Editing a nanobody against a ribonuclease P protein

A tryptophan on a helix is the landmark of this site, the only one in a patch made largely of glutamates and glutamines. The target is the protein component of ribonuclease P from Candidatus Komeilibacteria, and the binder is a nanobody. All structures and binding outcomes here are computed predictions, with no assay behind them.

Target sequence: MLPRDHRLRGDQQFKKLARYGRSFFGSAVHLKMVQSGQQQTRFAFVVSTKISKRAVVRNTIRRRMREIIRKELPQLKSGFDVLLIARPKAATLEYWELQGQIVELLNKARLFSS

Starting nanobody: DVQLVESGGGLVQPGGSLRLSCAASGRSIEYTVMGWFRQAPGKEREFVVAIYAGLPIKDAVSLEGRFTISRDNAKNTVYLQINSLRPEDTAVYYCASGKGYDRLLVGKPSYYDYWGQGTLVTVSS

Predicted complex (target, then binder):
Amino acid sequence: MLPRDHRLRGDQQFKKLARYGRSFFGSAVHLKMVQSGQQQTRFAFVVSTKISKRAVVRNTIRRRMREIIRKELPQLKSGFDVLLIARPKAATLEYWELQGQIVELLNKARLFSS
Amino acid sequence: DVQLVESGGGLVQPGGSLRLSCAASGRSIEYTVMGWFRQAPGKEREFVVAIYAGLPIKDAVSLEGRFTISRDNAKNTVYLQINSLRPEDTAVYYCASGKGYDRLLVGKPSYYDYWGQGTLVTVSS
Repeated sequence: MLPRDHRLRGDQQFKKLARYGRSFFGSAVHLKMVQSGQQQTRFAFVVSTKISKRAVVRNTIRRRMREIIRKELPQLKSGFDVLLIARPKAATLEYWELQGQIVELLNKARLFSS
Repeated sequence: DVQLVESGGGLVQPGGSLRLSCAASGRSIEYTVMGWFRQAPGKEREFVVAIYAGLPIKDAVSLEGRFTISRDNAKNTVYLQINSLRPEDTAVYYCASGKGYDRLLVGKPSYYDYWGQGTLVTVSS
């Protein structure tokens, strides 16, 4: 579970990120980001019914994405709002494949501190 | 079955450079952790650097800035560029492959399930 200070909340922040965020695409995940003016980088995770009509599948994908981000938090830059959007392929990946996609997107977005 | 073949070792003068290669077969390197270790005579195997999903994973040895890891997914190959070589860099260099990624465990040899035969780097004194 992500710490509270790292959870993106609020309709306006979501709308800004969705409309003006920079996009980075992977086969299983789409990452969007914007500089936020907040101290902590905050995350939101979207797994729509287009991915699966089964809530168990969607919740598993969402939980995996949160855990991947939680493990990397100490290595990430501060000051961003980040949205991770699952794509249909995310439902067919093993955890380590999903992890690789997310780490690659974080790297391409230059979100790692070093 | 997974095989890793290192190449590019040899005898070099201090201050020189070498590029080591690790060609993988039987497993795509794209979503695996690929690591370089080295073992000098009489010493334990030492972690040098790893790469995962295009992200270099560095430790004290690689943080000196003399070691650069890279990959070419199309060739299924990982490279280690070693610059400003010193006599203490003399060692057998090993390539290793593991599934997944754990920043705390990536420096441990037991984390990797496949290993190459090694390539010898000798830096003259």

Numbering runs sequentially along each chain, not by an antibody scheme. At the start, Y31 in the binder's CDR1 lies against target W96, G100 and Q101, while CDR2 follows the helix toward N107 and reaches F112. Framework R71 pairs with target E104. In CDR3, K99 rests on target W96 and R103 pairs with target E72. Each step edits the parent sequence, meaning the best nanobody so far.

The first step is Y52F in CDR2. The tyrosine covers target Q99, G100 and V103 and hydrogen bonds to the backbone of target W96 and G100. Predicted affinity is higher, and the edit is kept. Phenylalanine holds the same packing without those bonds, which suggests that the ring does the work and the hydroxyl does not repay the cost of leaving water.

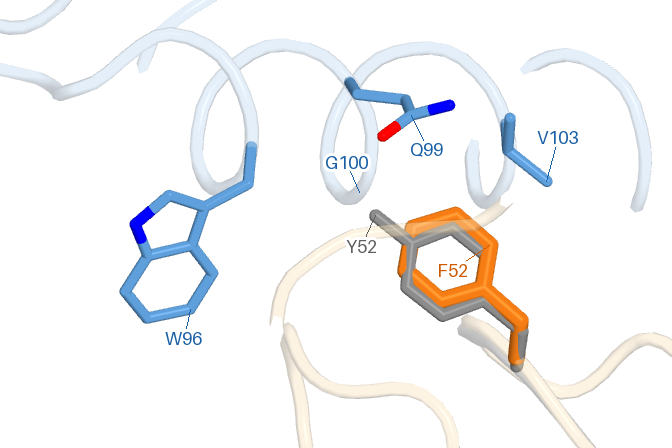
Y52F, with the old side chain in gray, the new one in orange, and target W96, Q99, G100 and V103 in blue. Only one of the repeated predictions is pictured each time, with dashes for its possible hydrogen bonds; the discussion ignores those that don't recur across predictions.

Step two, D102Y, replaces a CDR3 aspartate that only grazes target K71. The variant is predicted to bind worse and is dropped. The tyrosine finds no lasting partner, although binder Y101 gains packing on target Q99. Losing a weak attraction to the lysine may matter, but the contacts give no firm explanation.

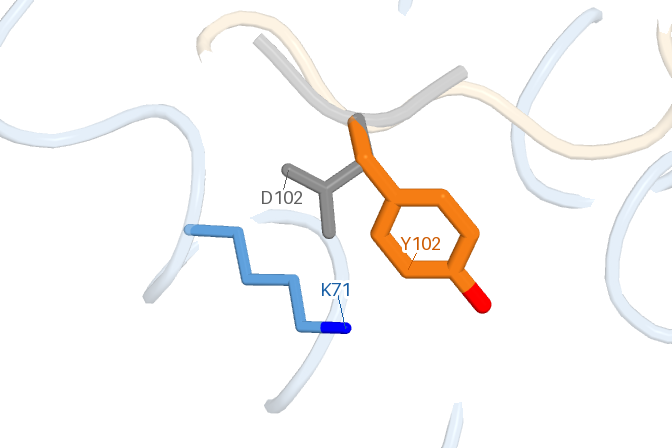
D102Y beside target K71.

Step three is Y101F, at a CDR3 residue that leans on target E72 and makes a backbone hydrogen bond to target Q99. The predicted effect is positive, so F101 joins the parent sequence. The backbone bond survives and the E72 contact goes. No new contact explains the gain, though a ring without a hydroxyl may be easier to desolvate.

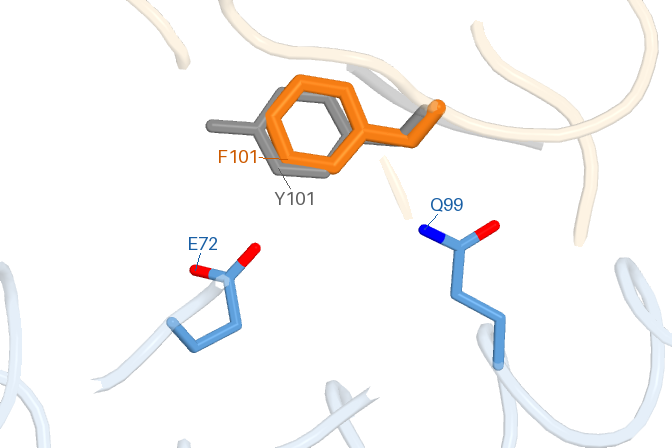
Y101F with target E72 and Q99.

Step four is Y31F/G100T. Binder Y31 now packs against target W96, G100, Q101 and E104 and hydrogen bonds to E104, while the binder's own G100 brushes target W96 and Q99. Predicted affinity is much lower, and neither edit is kept. F31 stays on the helix, trading target E104 for E97 and losing the hydrogen bond, and T100 remains peripheral. Either the missing hydroxyl or a branched residue constraining CDR3 could be responsible.

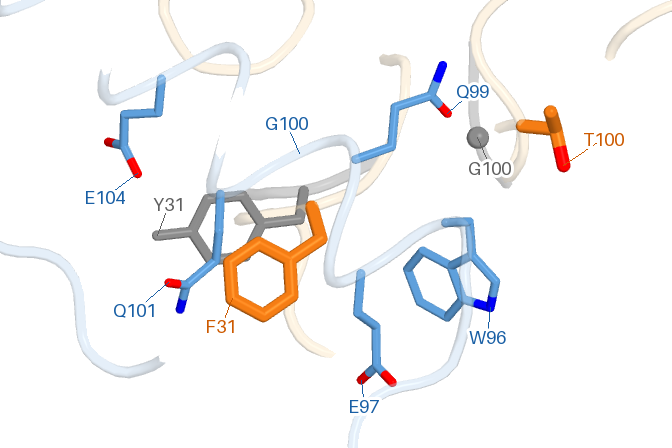
Y31F/G100T with target W96, E97, Q99, G100, Q101 and E104.

In step five, E30R/G98S, the old CDR1 glutamate sits near the like charge of target E104, and binder G98 has no persistent target contact. This design is predicted to bind better, and both edits carry forward. R30 forms a salt bridge with target E104, though it also approaches the positive K108. Binder Y31 loses its bond to E104, and binder A53 and L55 lose packing on target G100 and V103, respectively. Turning repulsion into attraction is a plausible reason for the gain, but its share cannot be separated from that of S98, which also stays off the target.

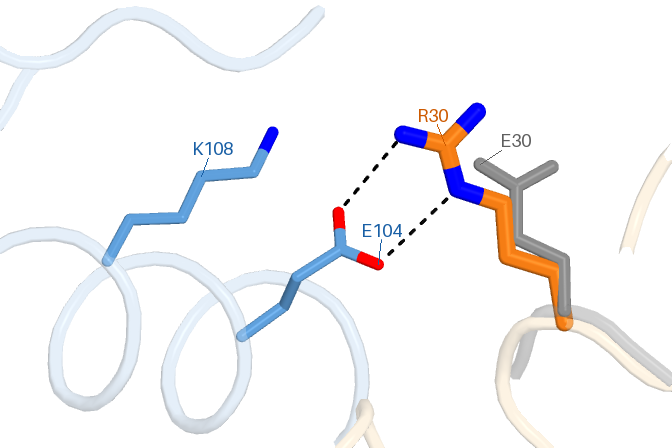
E30R with target E104 and K108.

Step six, Y31A/G54F, changes the ring lying on target W96, G100 and Q101 and the CDR2 glycine whose backbone bonds to target N107. The predicted effect is strongly negative, and the parent sequence stands. The variant has no reliable modelled placement, so its contacts cannot be read. Lost packing at 31 and crowding at 54 are both candidates.

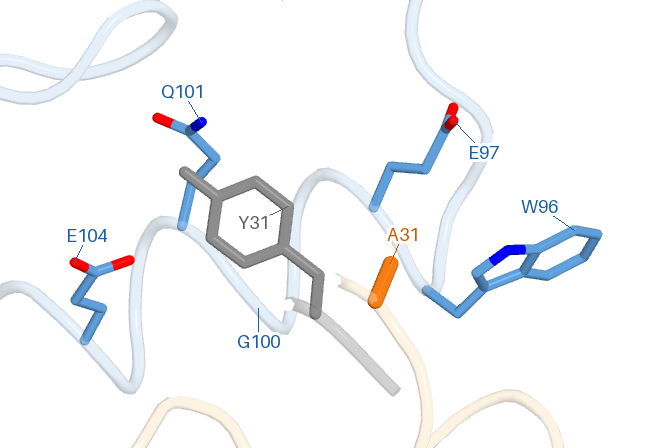
Y31A with target W96, E97, G100, Q101 and E104.

Step seven, Y31R/F101R, replaces the same tyrosine along with the phenylalanine whose backbone bonds to target Q99. It is predicted to bind far worse and is discarded. Again no convincing complex emerges. Flexible, charged arginines may be poor substitutes for rings here, even with target glutamates nearby.

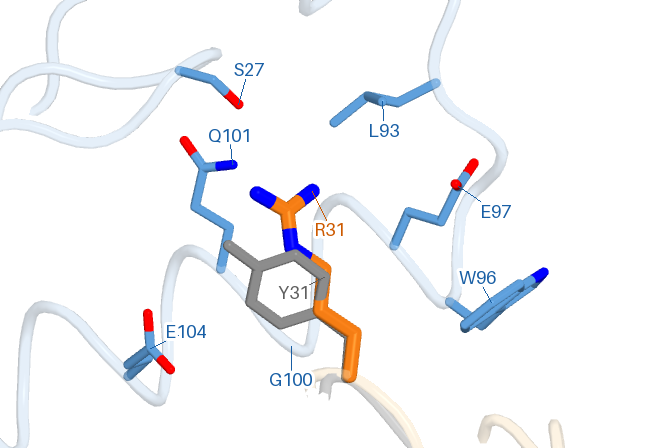
Y31R, laid onto the earlier design's pose, with target residues including W96, E97, G100, Q101 and E104.

Step eight is L55M/F101Q. Binder L55 rests against target F112, and F101 has its backbone bond to target Q99. Predicted affinity is sharply lower, so both edits are left behind. Methionine still reaches F112, but the new glutamine only skims target K71 and Q99, and binder R103 comes off target Q75. That pattern hints at a displaced CDR3, without clearing the methionine.

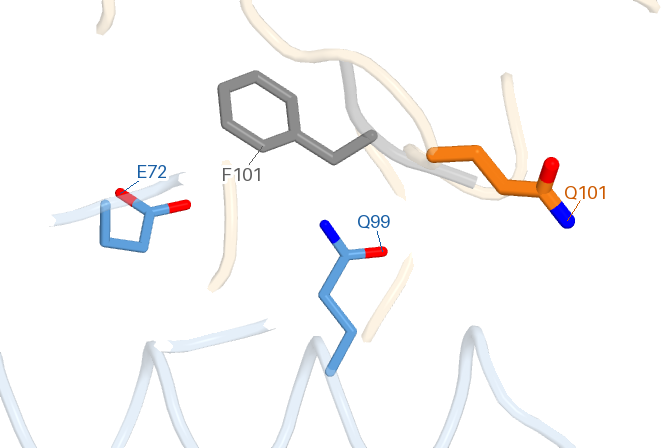
F101Q with target E72 and Q99.

Step nine makes G54K alone, at the glycine bonded through its backbone to target N107. The predicted effect is large and negative, and glycine stays. The lysine hardly meets N107 and the backbone bond is gone. Binder R71 also loses its salt bridge to target E104, although Y31 gains a hydrogen bond to target Q101. This turn probably needs the small size or backbone freedom of glycine, which would also fit the G54F variant.

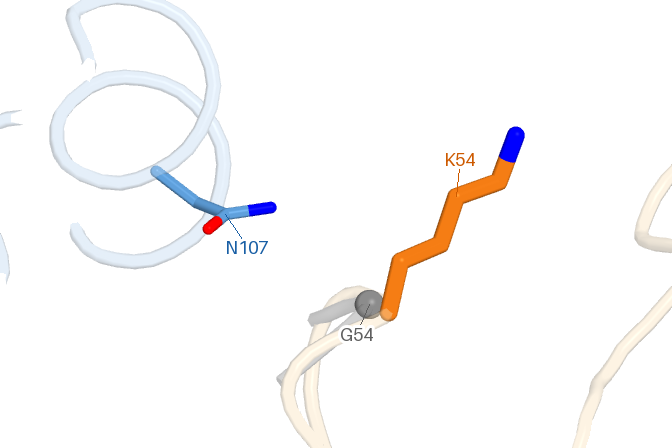
G54K beside target N107.

Step ten, Y31I, puts a branched aliphatic residue in place of the ring on target W96, G100 and Q101. The variant is predicted to bind worse and is set aside. Isoleucine touches target W96, E97 and G100 but misses Q101. Hydrophobicity alone apparently cannot replace the reach and flat face of tyrosine.

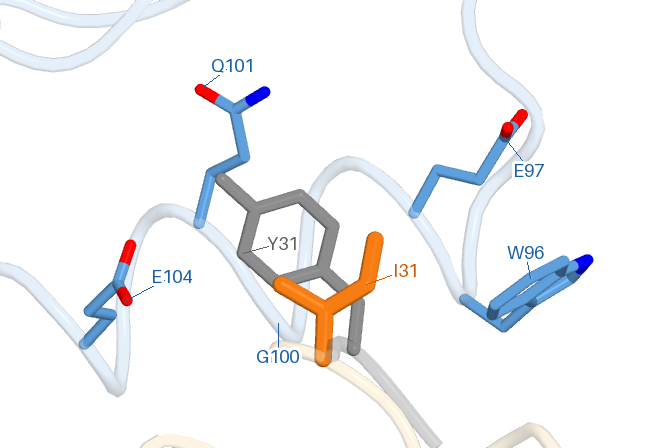
Y31I with target W96, E97, G100, Q101 and E104.

Step eleven, Y31H, puts a smaller, polar ring where tyrosine covers that same patch. Predicted affinity is lower, leaving the parent sequence unchanged. Histidine packs against target G100, Q101 and E104 and hydrogen bonds to E104, but gives up W96. The new bond seems not to make up for leaving the tryptophan.

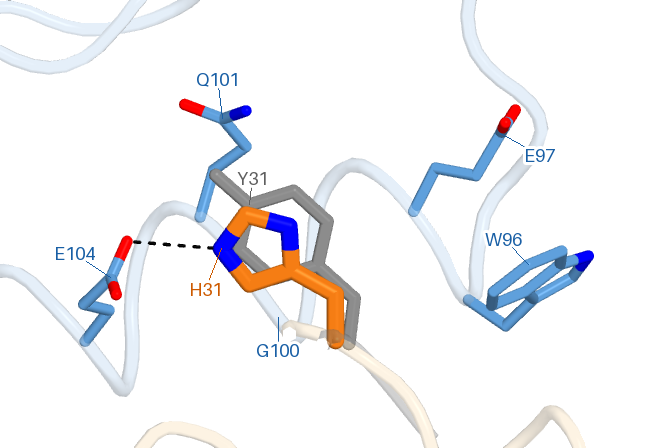
Y31H with target W96, E97, G100, Q101 and E104.

Step twelve is R103K, at the CDR3 arginine that pairs with target E72 and lies along Q75. This variant is predicted to bind much worse, and arginine is retained. Lysine keeps the charge yet makes no salt bridge and only glances off Q75. The position likely depends on arginine's extra length and broad guanidinium group, which can offer a carboxylate more than one hydrogen bond.

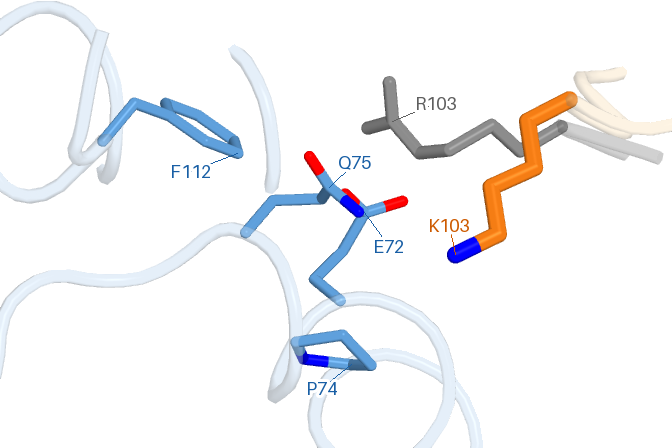
R103K with target E72, P74, Q75 and F112.

In step thirteen, Y31N/F101S, small polar residues replace the tyrosine on the target's W96 patch and the phenylalanine bonded to target Q99. Predicted affinity is far lower, and the pair is rejected. No dependable binding geometry is found. Removing both rings may leave CDR1 and CDR3 unsupported together.

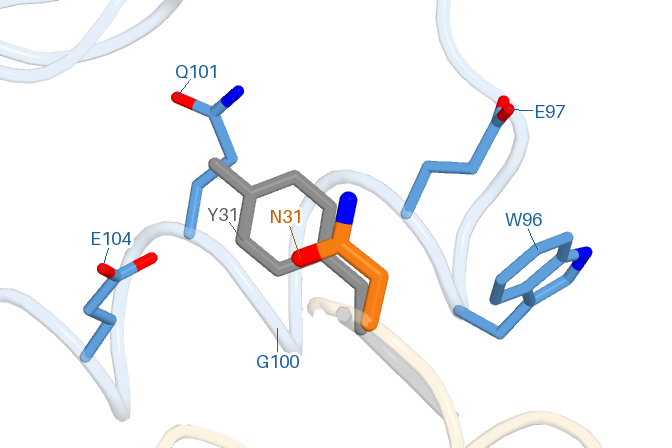
Y31N with target W96, E97, G100, Q101 and E104.

Step fourteen is A53R/F101Y. Binder A53 sits against target V103 and E104, while F101 holds the backbone bond to target Q99. The predicted effect is heavily negative, and neither edit is carried on. The new contacts look attractive: R53 touches target G100 and pairs with E104, Y101 hydrogen bonds to target E72 and packs against E72, Q99 and V103, and binder L55 reaches target N107. However, the backbone bond to Q99 is gone, and binder Y31 leaves target W96 and G100. The bulky arginine may push CDR1 aside, though tyrosine at 101 is already the less favored residue in step three.

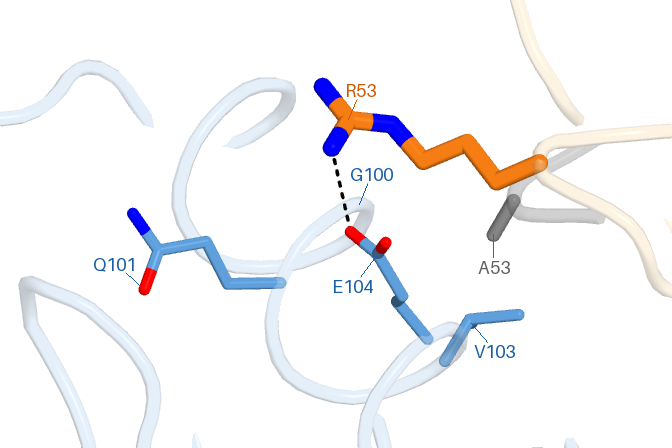
A53R with target G100, Q101, V103 and E104.

Step fifteen, Y31G, removes the side chain that covers target W96, G100 and Q101. The design is predicted to bind far worse, so tyrosine remains. Glycine scarcely reaches W96, binder T32 loses its packing there, and binder R71 loses its salt bridge to target E104. The tyrosine appears to help seat other residues, which may be why isoleucine and histidine, retaining some bulk, cost less.

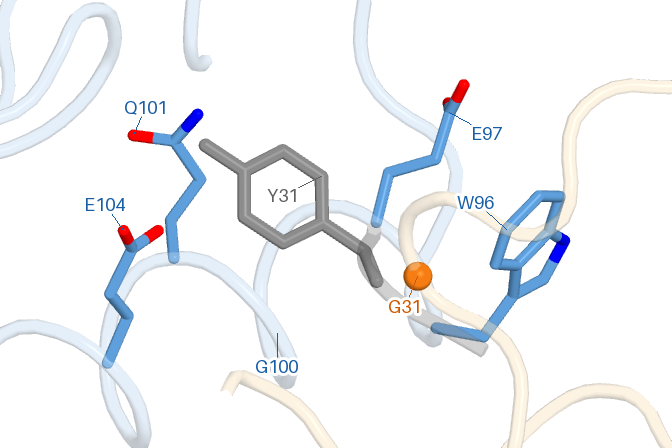
Y31G with target W96, E97, G100, Q101 and E104.

Step sixteen is F101E, at the residue whose backbone bonds to target Q99. Predicted affinity is much lower, and the edit is dropped. The backbone bond persists, binder Y31 regains its bond to target E104, and A53 returns to target G100, but the new carboxylate sits near target E72. Charge repulsion, perhaps with the loss of the ring, probably outweighs those gains.

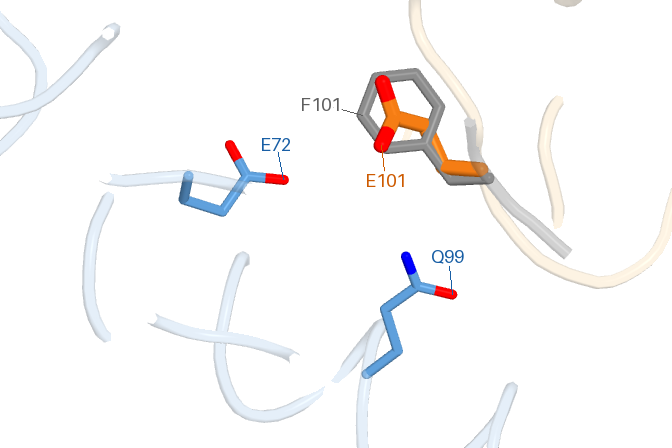
F101E with target E72 and Q99.

The best design overall is the one from step five, carrying E30R/Y52F/G98S/Y101F. It is predicted to bind far better than the starting nanobody, and its interface is modelled with confidence.

Final sequence: DVQLVESGGGLVQPGGSLRLSCAASGRSIRYTVMGWFRQAPGKEREFVVAIFAGLPIKDAVSLEGRFTISRDNAKNTVYLQINSLRPEDTAVYYCASSKGFDRLLVGKPSYYDYWGQGTLVTVSS

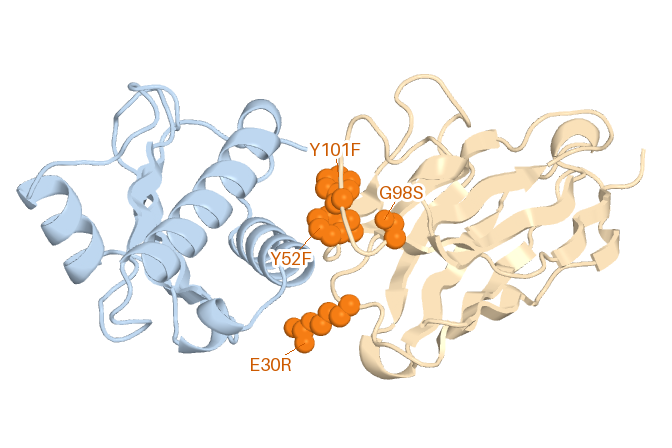
The final complex, with the target in pale blue, the binder in pale orange and side chains that differ from the start as orange spheres.

The predictions favor a binder that lays aromatic rings along the target helix and meets its glutamates with arginines. Target G100 has no side chain, which probably lets the rings come close: tyrosine at binder 31 spans target W96 to Q101, and phenylalanine at binder 52 covers target Q99 to V103. Binder T32 and K99 add packing on the tryptophan, and L55 meets target F112. Phenylalanine is preferred at binder 101, with its backbone bonded to target Q99. Arginine suits binder 103, facing target E72, and binder 30 and 71, facing target E104, although R30 is only tested together with S98.

The predictions also favor keeping CDR2 compact, with glycine at 54 and, less certainly, alanine at 53. They argue against shrinking binder Y31, substituting lysine at 103, or placing an acid beside the target's glutamates. Extra hydrogen bonds and salt bridges are not expected to help when they come at the cost of packing on target W96.